Researcher: The target is a stress-response A/B barrel domain-containing protein from Neocallimastigaceae: MAILHTIIFKAKADVKQEEVEKVLKALGDLGKVIPNLSNYKCGTNFSDRSKGFTHSFQVEVPDKDALQVYQVHPEHVRVRDTMLKPIAEDLLCIDYEF

The starting binder is an antibody Fv: VH: EVQLVESGGGLVQPGGSLRLSCAASGFSISREIIHWVRQAPGKGLEWIGEIDPFFNFKNVHEKFKDRFTISVDKAKNSAYLQMNSLRAEDTAVYYCTRSGYIGSDFGGFDVWGQGTLVTVSS VL: DIQLTQSPSSLSASVGDRVTITCRASESVTLAGYTYLQWYQQKPGKAPKLLIYAASNLQSGVPSRFSGSGSGTDFTLTISSLQPEDFATYYCQQSVNGFTFGQGTKLEIK

A model of the two together, with the target as the first chain:
């Protein structure tokens, strides 16, 4: 069964939207170098029911082994740690099979 | 100022369990990566695993995954290493240490505790 | 795992000597323009101390007689004029894919 990997995060108050968009683009571009990623989506939240969370991105992987490959992949780790972490105040991850 | 202090080491019999603690002071672990590294007497350094509380991410080396677990308690500003099914070859000094997460200094361990000795012997 | 092999395993040197220690990785430790190779000093009974990060960057508080160079798979730590406090064991470490250490190089007084 495929897995949907979803991140919901709260951007820091002093970070401009264009900076967040650069990070979201870099996360999407990981599909060019990490195998078995598909259907990347991201966006800016417009709901008032989100407890202050501002953005989300998601990607599909075929199974839990592929999710592990993604999570520990050096290119993902670099983007996560040097781009996402500096602009994010808080973050949630939801993974489910479909 | 910035400090990591390990505790919980001691003598344990083969097959036993032990939990090590790593208390941080002078900084918050909630945005840092904490690692466990061990050194058997007279031997080199061996990485065990890491925990990043911000991403709720942990990565334990395959050698240890079935016996060792890393956790964090943000409220106590502490990380833990749970060791189960201990063997004689697990006898070592255990360190906790911190790494950077930005740019070219990622993975450099810039703050180390003093270490805590675990001896696994009958 | 990426294996790191240090040379020599041990050496004896005199105060004032220039000392060179090498570290060879089984796979490149350079990724996307960054080099994930560190050097540590460890004295008996003490925790390791970070000397060099990213192959060539001197950690704050480390004397300028220490320097690092290299890229890809081949790296060098140099001590330009050995001091009495430099007799220790030195380790290289990679962080590009997991974390591994070299076997160490023991530097002894001649």
């Amino acid at each position: 069964m495929a897995i949907l990997h979803t991140i919901i995060f709260k951007a820091k108050a002093d970070v401009k939207q264009e900076e967040v968009e650069k990070v979201l683009k870099a996360l999407g571009d990981l599909g060019k170098v990490i195998p078995n990623l598909s259907n990347y989506k991201c966006g800016t939240n417009f709901s008032d029911r989100s407890k202050g969370f501002t953005h989300s991105f998601q990607v599909e992987v075929p199974d839990k082994d592929a999710l592990q490959v993604y999570q520990v992949h050096p290119e993902h780790v670099r983007v996560r740690d040097t781009m996402l972490k500096p602009i994010a105040e808080d973050l949630l991850c939801i993974d489910y099979e479909f | 100022e910035v400090q990591l202090v390990e505790s919980g080491g001691g003598l344990v019999q083969p097959g036993g369990s032990l939990r090590l603690s790593c208390a941080a002071s002078g900084f918050s672990i909630s945005r840092e990566i904490i690692h466990w590294v061990r050194q058997a007497p007279g031997k080199g350094l061996e990485w065990i695993g890491e925990i990043d509380p911000f991403f709720n991410f942990k990565n334990v080396h395959e050698k240890f995954k079935d016996r060792f677990t890393i956790s964090v308690d943000k409220a106590k500003n502490s990380a833990y290493l749970q060791m189960n099914s201990l063997r004689a070859e697990d006898t070592a000094v255990y360190y906790c240490t911190r790494s950077g997460y930005i740019g070219s200094d990622f993975g450099g361990f810039d703050v180390w505790g003093q270490g805590t000795l675990v001896t696994v012997s009958s | 795992d990426i294996q790191l092999t240090q040379s020599p395993s041990s050496l004896s040197a005199s105060v004032g000597d220039r000392v060179t220690i090498t570290c060879r990785a089984s796979e490149s430790v350079t990724l996307a323009g960054y080099t994930y190779l560190q050097w540590y000093q460890q004295k008996p009974g003490k925790a390791p101390k970070l000397l060099i990060y990213a192959a060539s960057n001197l950690q704050s508080g480390v004397p300028s007689r220490f320097s690092g160079s290299g890229s890809g798979t081949d790296f060098t730590l140099t001590i330009s004029s050995l001091q009495p406090e430099d007799f220790a064991t030195y380790y290289c470490q990679q962080s590009v894919n997991g974390f591994t250490f070299g076997q160490g190089t023991k530097l002894e007084i001649k």

Where do they meet?

Modeller: VH covers a mostly helical stretch of the target from V72 to L91, while VL CDR-L1 lies against P74, E75 and R78. Binder residues carry a VH or VL label, and unlabelled ones are the target's. Numbering is sequential along each chain, not by an antibody scheme. Every structure and binding effect here is computed rather than measured.

Researcher: Call the best design at any point the parent. VH F57, in CDR-H2, rests on V72. How is VH F57G expected to compare with the parent?

Modeller: Binding is likely much impaired, and the variant has no reliable pose. Glycine removes the ring and makes the backbone more flexible, and either could be responsible.

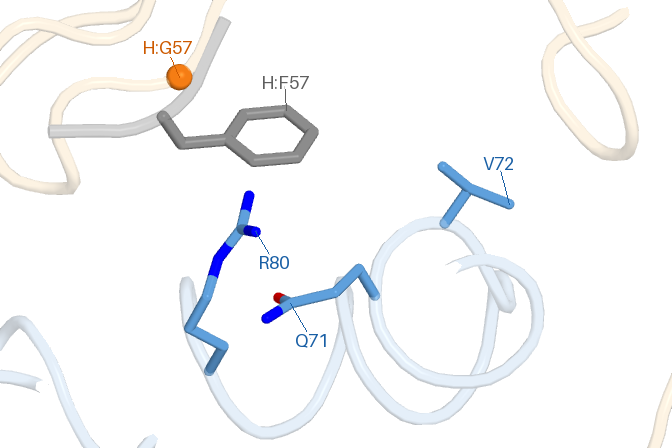
VH F57G near Q71, V72 and R80, with the old side chain gray, the new residue orange and the target's residues blue. Only one of the repeated predictions is pictured each time, with dashes for its possible hydrogen bonds; the text follows the consensus of the predictions, so the two can differ.

Researcher: VH D52 forms a salt bridge with K85, VH F55 contacts R80, L84, K85 and L91, and VL Y34 lies against R78. What affinity change is expected from VH D52T, VH F55L and VL Y34W together?

Modeller: A large decrease. The pose is too uncertain to read contacts from. Losing the charge that pairs with K85 may matter, but the swaps can't be separated.

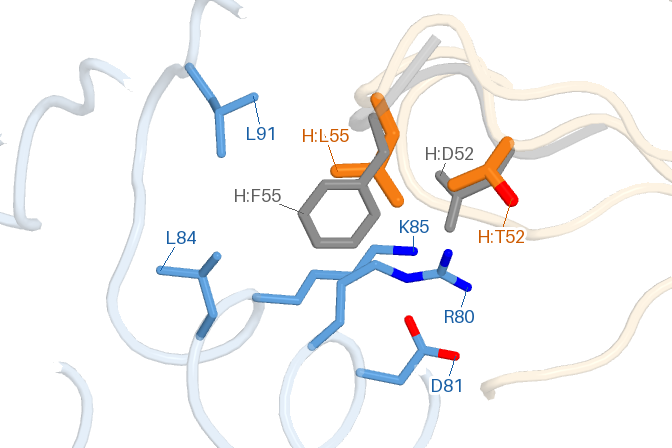
VH F55L and D52T laid onto the parent's pose, near R80, D81, L84, K85 and L91.

Researcher: Does VL Y34R alone, replacing that CDR-L1 ring against R78, do anything to binding?

Modeller: Yes, it is predicted to strengthen it greatly, and this variant becomes the parent. The arginine still lies against R78, despite their like charges, and forms a salt bridge with E75. VH D52 gains a bridge to R80, and VH Y101 shifts from K85 to R78 and T82. The gain may come from the new charge pair, those adjustments, or both.

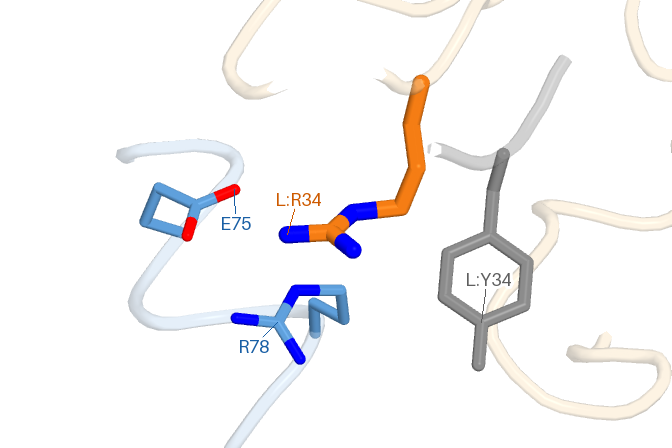
VL Y34R with E75 and R78.

Researcher: VH Y101, in CDR-H3, now sits against V77, R78, D81 and T82. What is the outlook for VH Y101K?

Modeller: Likely far weaker binding than the parent's. The lysine finds no stable partner and VH F54 loses D90, though hydrogen bonds appear from VH R31 to K85 and VL Y36 to E75. A broad ring probably covers this helix better than a flexible cation near R78.

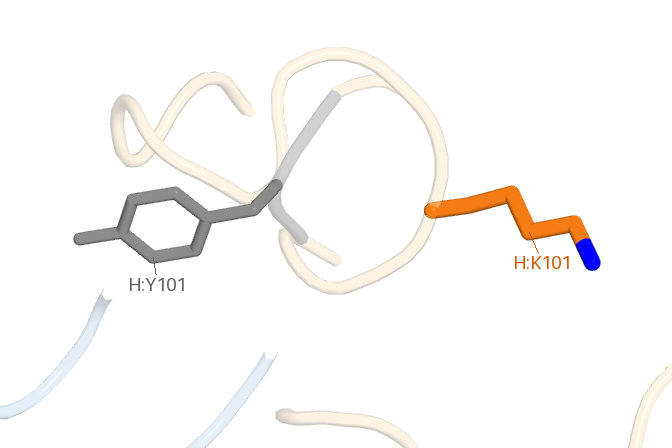
VH Y101K, with the parent laid onto the variant's pose.

Researcher: VH R31, in CDR-H1, hydrogen-bonds to the backbone of K85 and A88, and VL A32 grazes E75. What is expected of VH R31F and VL A32H, combined with VH Y101K on that helix?

Modeller: A large drop in predicted affinity. VH F31 meets K85 through packing and a backbone hydrogen bond, and VL H32 reaches V33. VH K101 again holds nothing, and VH F54 loses E89 and D90. The lysine could explain the drop alone, so the other swaps remain unjudged.

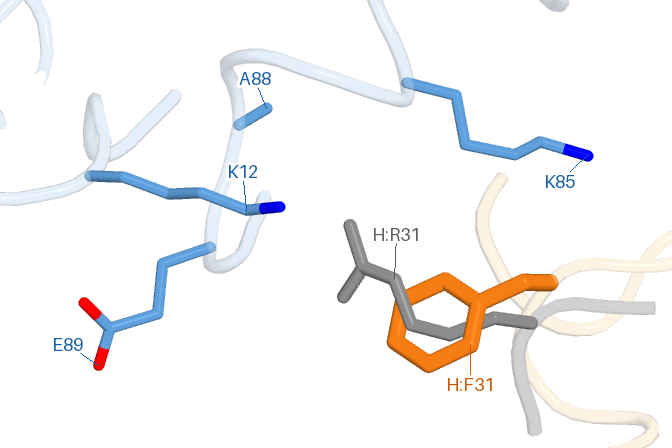
VH R31F with K12, K85, A88 and E89.

Researcher: VH D52, in CDR-H2, bridges R80 and K85 while sitting near D81. Does VH D52Y affect binding?

Modeller: Yes, predicted binding weakens sharply, with no dependable pose. Tyrosine presumably costs both salt bridges and adds bulk where a small acid fits.

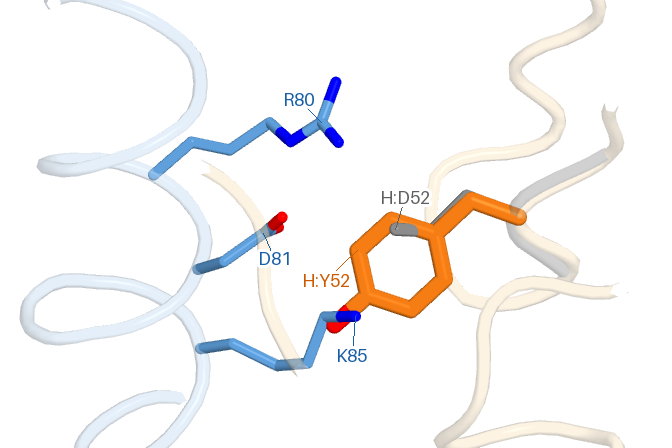
VH D52Y laid onto the parent's pose, near R80, D81 and K85.

Researcher: VH F54 covers K85 and A88 through L91, VH F55 contacts R80, L84, K85 and L91, and VL Y36 rests on P74. How do VH F54Y, VH F55L and VL Y36D together compare with the parent?

Modeller: Binding is likely much impaired. VH Y54 keeps only K85 and L91, VH L55 keeps R80 and L91, and VL D36 has no lasting contact. Thinner packing in both chains is a plausible cause.

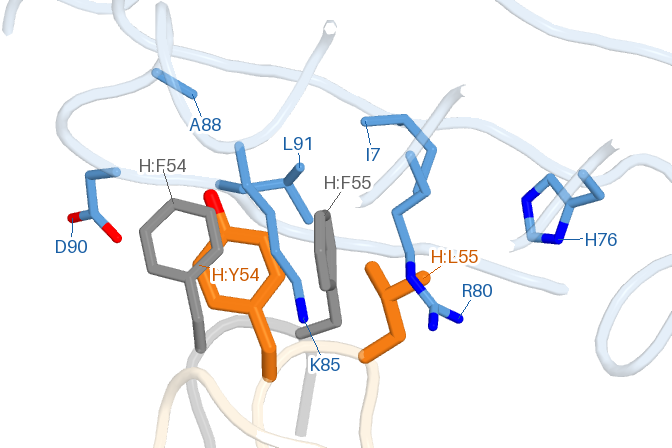
VH F54Y and F55L, with target residues including R80, K85, A88, D90 and L91.

Researcher: VH R31 holds the target's backbone near K12, VH I33 brushes R80, D81 and K85, and VL R34 contacts E75 and R78. What affinity change is expected from VH R31E, VH I33R and VL R34E?

Modeller: A decrease. VH R33 pairs with D81 but sits near the like-charged R80, and neither glutamate finds a steady partner. Some packing appears elsewhere, yet VH D52 loses both salt bridges and VH Y101 trades R78 for K85. The new pair apparently doesn't repay those lost.

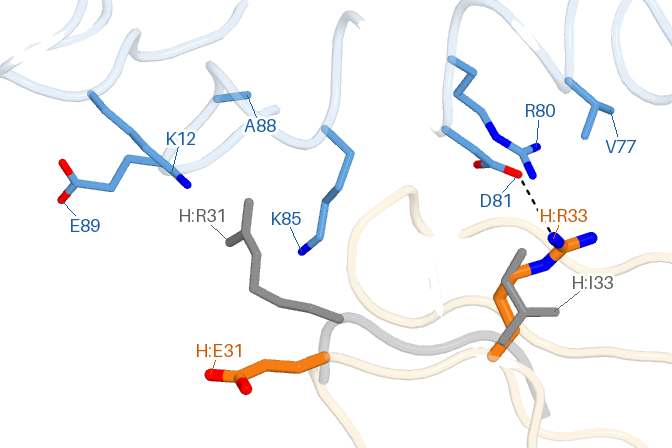
VH R31E and I33R, with target residues including K12, R80, D81 and K85.

Researcher: Do VH I33Y, VH F54M and VL Y36I change binding? They replace that light touch around D81, the ring reaching from K85 to L91, and the ring on P74.

Modeller: Yes, they are predicted to weaken it greatly. VH Y33 hydrogen-bonds to R80 and lies against D81, but VH M54 misses E89 and D90, and VL I36 loses P74. The missing rings may outweigh the added contacts.

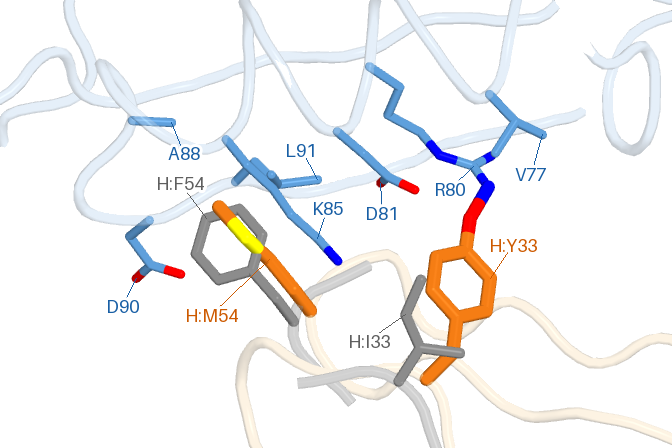
VH F54M and I33Y, with target residues including R80, D81, K85 and L91.

Researcher: VH D52 pairs with R80 and K85, VH Y101 covers the helix around R78, and VL R34 pairs with E75. How should VH D52I, VH Y101F and VL R34D fare?

Modeller: Likely far worse than the parent, and no trustworthy pose emerges. Removing the acid beside R80 and K85 and placing one near E75 are both plausible costs. That leaves open whether the tyrosine's hydroxyl matters.

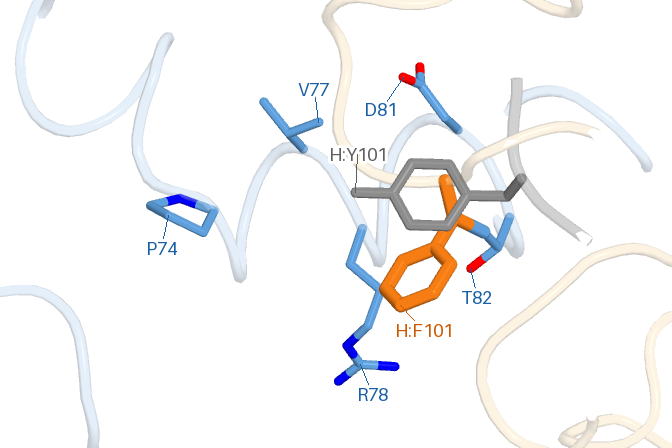
VH Y101F with P74, V77, R78, D81 and T82.

Researcher: What is the expected affinity change for VL Y36W alone, enlarging the CDR-L1 ring on P74?

Modeller: A large decrease. Tryptophan still rests on P74, so the contacts don't explain it. Its bulk or shape may suit this spot poorly.

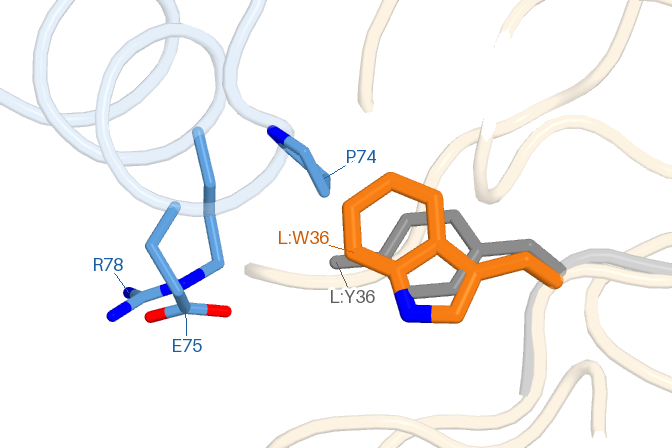
VL Y36W with P74, E75 and R78.

Researcher: Take VH I33 grazing D81, VH F54 across K85 and A88 through L91, and VL Y36 on P74 again. Do VH I33H, VH F54H and VL Y36D make a difference?

Modeller: Yes, modelled binding is much weaker, and the placement is too uncertain to describe. All three positions become more polar, which may undermine hydrophobic packing.

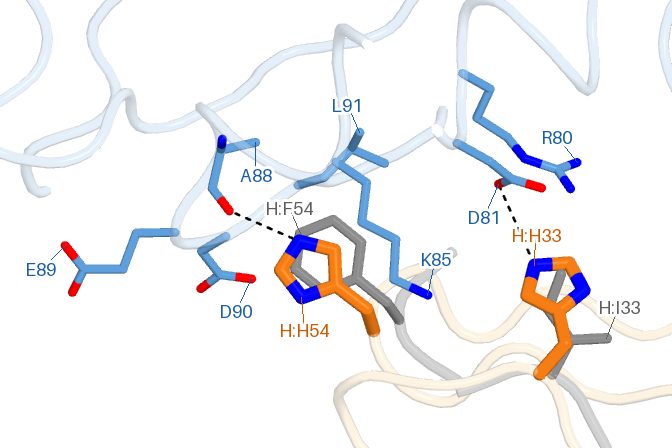
VH F54H and I33H, with target residues including R80, D81, K85 and L91.

Researcher: VH S104, in CDR-H3, just reaches R78, VL A32 grazes E75, and VL N97, in CDR-L3, has no stable contact. How do VH S104D, VL A32L and VL N97K compare with the parent?

Modeller: Binding is likely improved, and all three carry forward into the new parent. VH D104 forms a salt bridge with R78, VL L32 fits against V33 and E75, and VL K97 remains without a steady partner. The bridge and the added packing are the likeliest contributors, though neither is isolated.

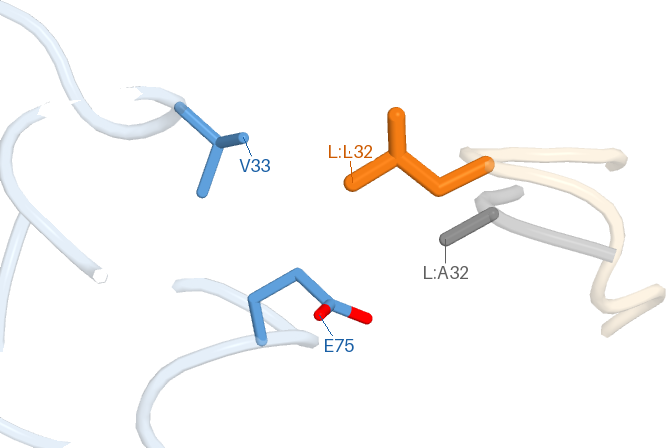
VL A32L with V33 and E75.

Researcher: What affinity change is expected from VH D104E, lengthening the acid paired with R78?

Modeller: None to speak of, so the parent keeps aspartate. Glutamate makes the same bridge, suggesting that R78 accommodates either length.

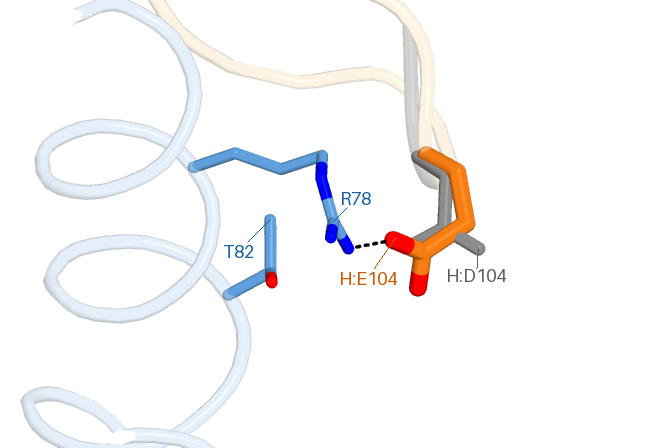
VH D104E with R78 and T82.

Researcher: VL V96, in CDR-L3, only skims P74. Does VL V96F do anything to binding?

Modeller: Not really, it's predicted to be neutral, and the parent stands. Phenylalanine settles on P74, but VL L31 loses that proline and VH F57 loses V72. The gain and losses may cancel.

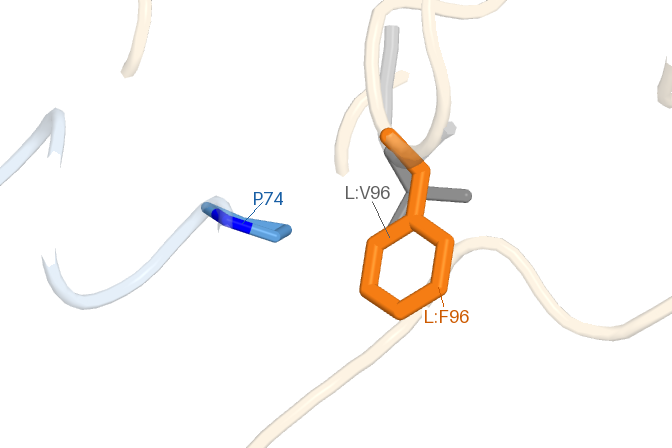
VL V96F with P74.

Researcher: VH F55 contacts R80, L84, K85 and L91, while VL Y36 rests on P74 and VL V96 skims it. What is the outlook for VH F55L, VL Y36L and VL V96W?

Modeller: Likely comparable to the parent, which stays. VH L55 keeps all but L84, VL L36 holds P74, and VL W96 covers H73 and P74. VH D52 loses R80, VH F57 loses V72, and VL L31 loses P74. The leucines may be adequate themselves, or the tryptophan may compensate for them.

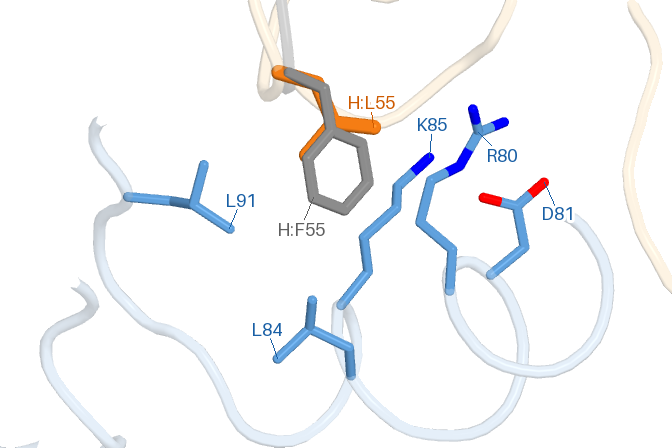
VH F55L with R80, D81, L84, K85 and L91.

Researcher: Which design comes out best overall?

Modeller: The one carrying VH S104D, VL A32L, VL Y34R and VL N97K, predicted to bind far better than the start: VH: EVQLVESGGGLVQPGGSLRLSCAASGFSISREIIHWVRQAPGKGLEWIGEIDPFFNFKNVHEKFKDRFTISVDKAKNSAYLQMNSLRAEDTAVYYCTRSGYIGDDFGGFDVWGQGTLVTVSS VL: DIQLTQSPSSLSASVGDRVTITCRASESVTLLGRTYLQWYQQKPGKAPKLLIYAASNLQSGVPSRFSGSGSGTDFTLTISSLQPEDFATYYCQQSVKGFTFGQGTKLEIK

Its interface is modelled with confidence. VL R34 still lies against R78, but its bridge to E75 is absent here, so that pair may not be the whole reason arginine helps.

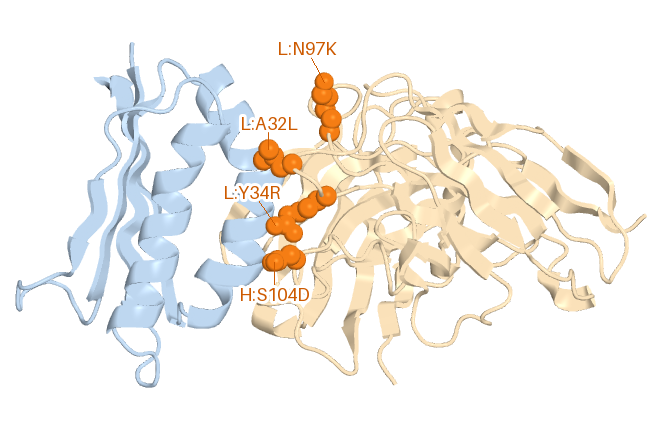
The whole final complex, with the target pale blue, the binder pale orange and side chains that differ from the start as orange spheres.

Researcher: So what does this target want from a binder?

Modeller: The predictions favor acids placed against its basic residues: aspartate at VH 52 for R80 and K85, and either aspartate or glutamate at VH 104 for R78. They favor arginine at VL 34, the only swap that improves predicted binding on its own.

Around those charges they favor broad packing, with VH Y101 on the helix, VH F54 and F55 toward L91, VH F57 by V72, VL Y36 on P74 and probably VL L32 by V33. VH R31 supplies hydrogen bonds to the target's backbone. Leucines at VH 55 and VL 36 appear tolerable, at least alongside VL W96.

They argue against glycine at VH 57, tyrosine at VH 52, lysine at VH 101 and tryptophan at VL 36. Acids at VL 34 or 36 and replacements for VH F54 also look unfavorable, though that evidence comes only from combined swaps. Extra bulk at VL 96 seems to trade one contact for others, with no predicted gain.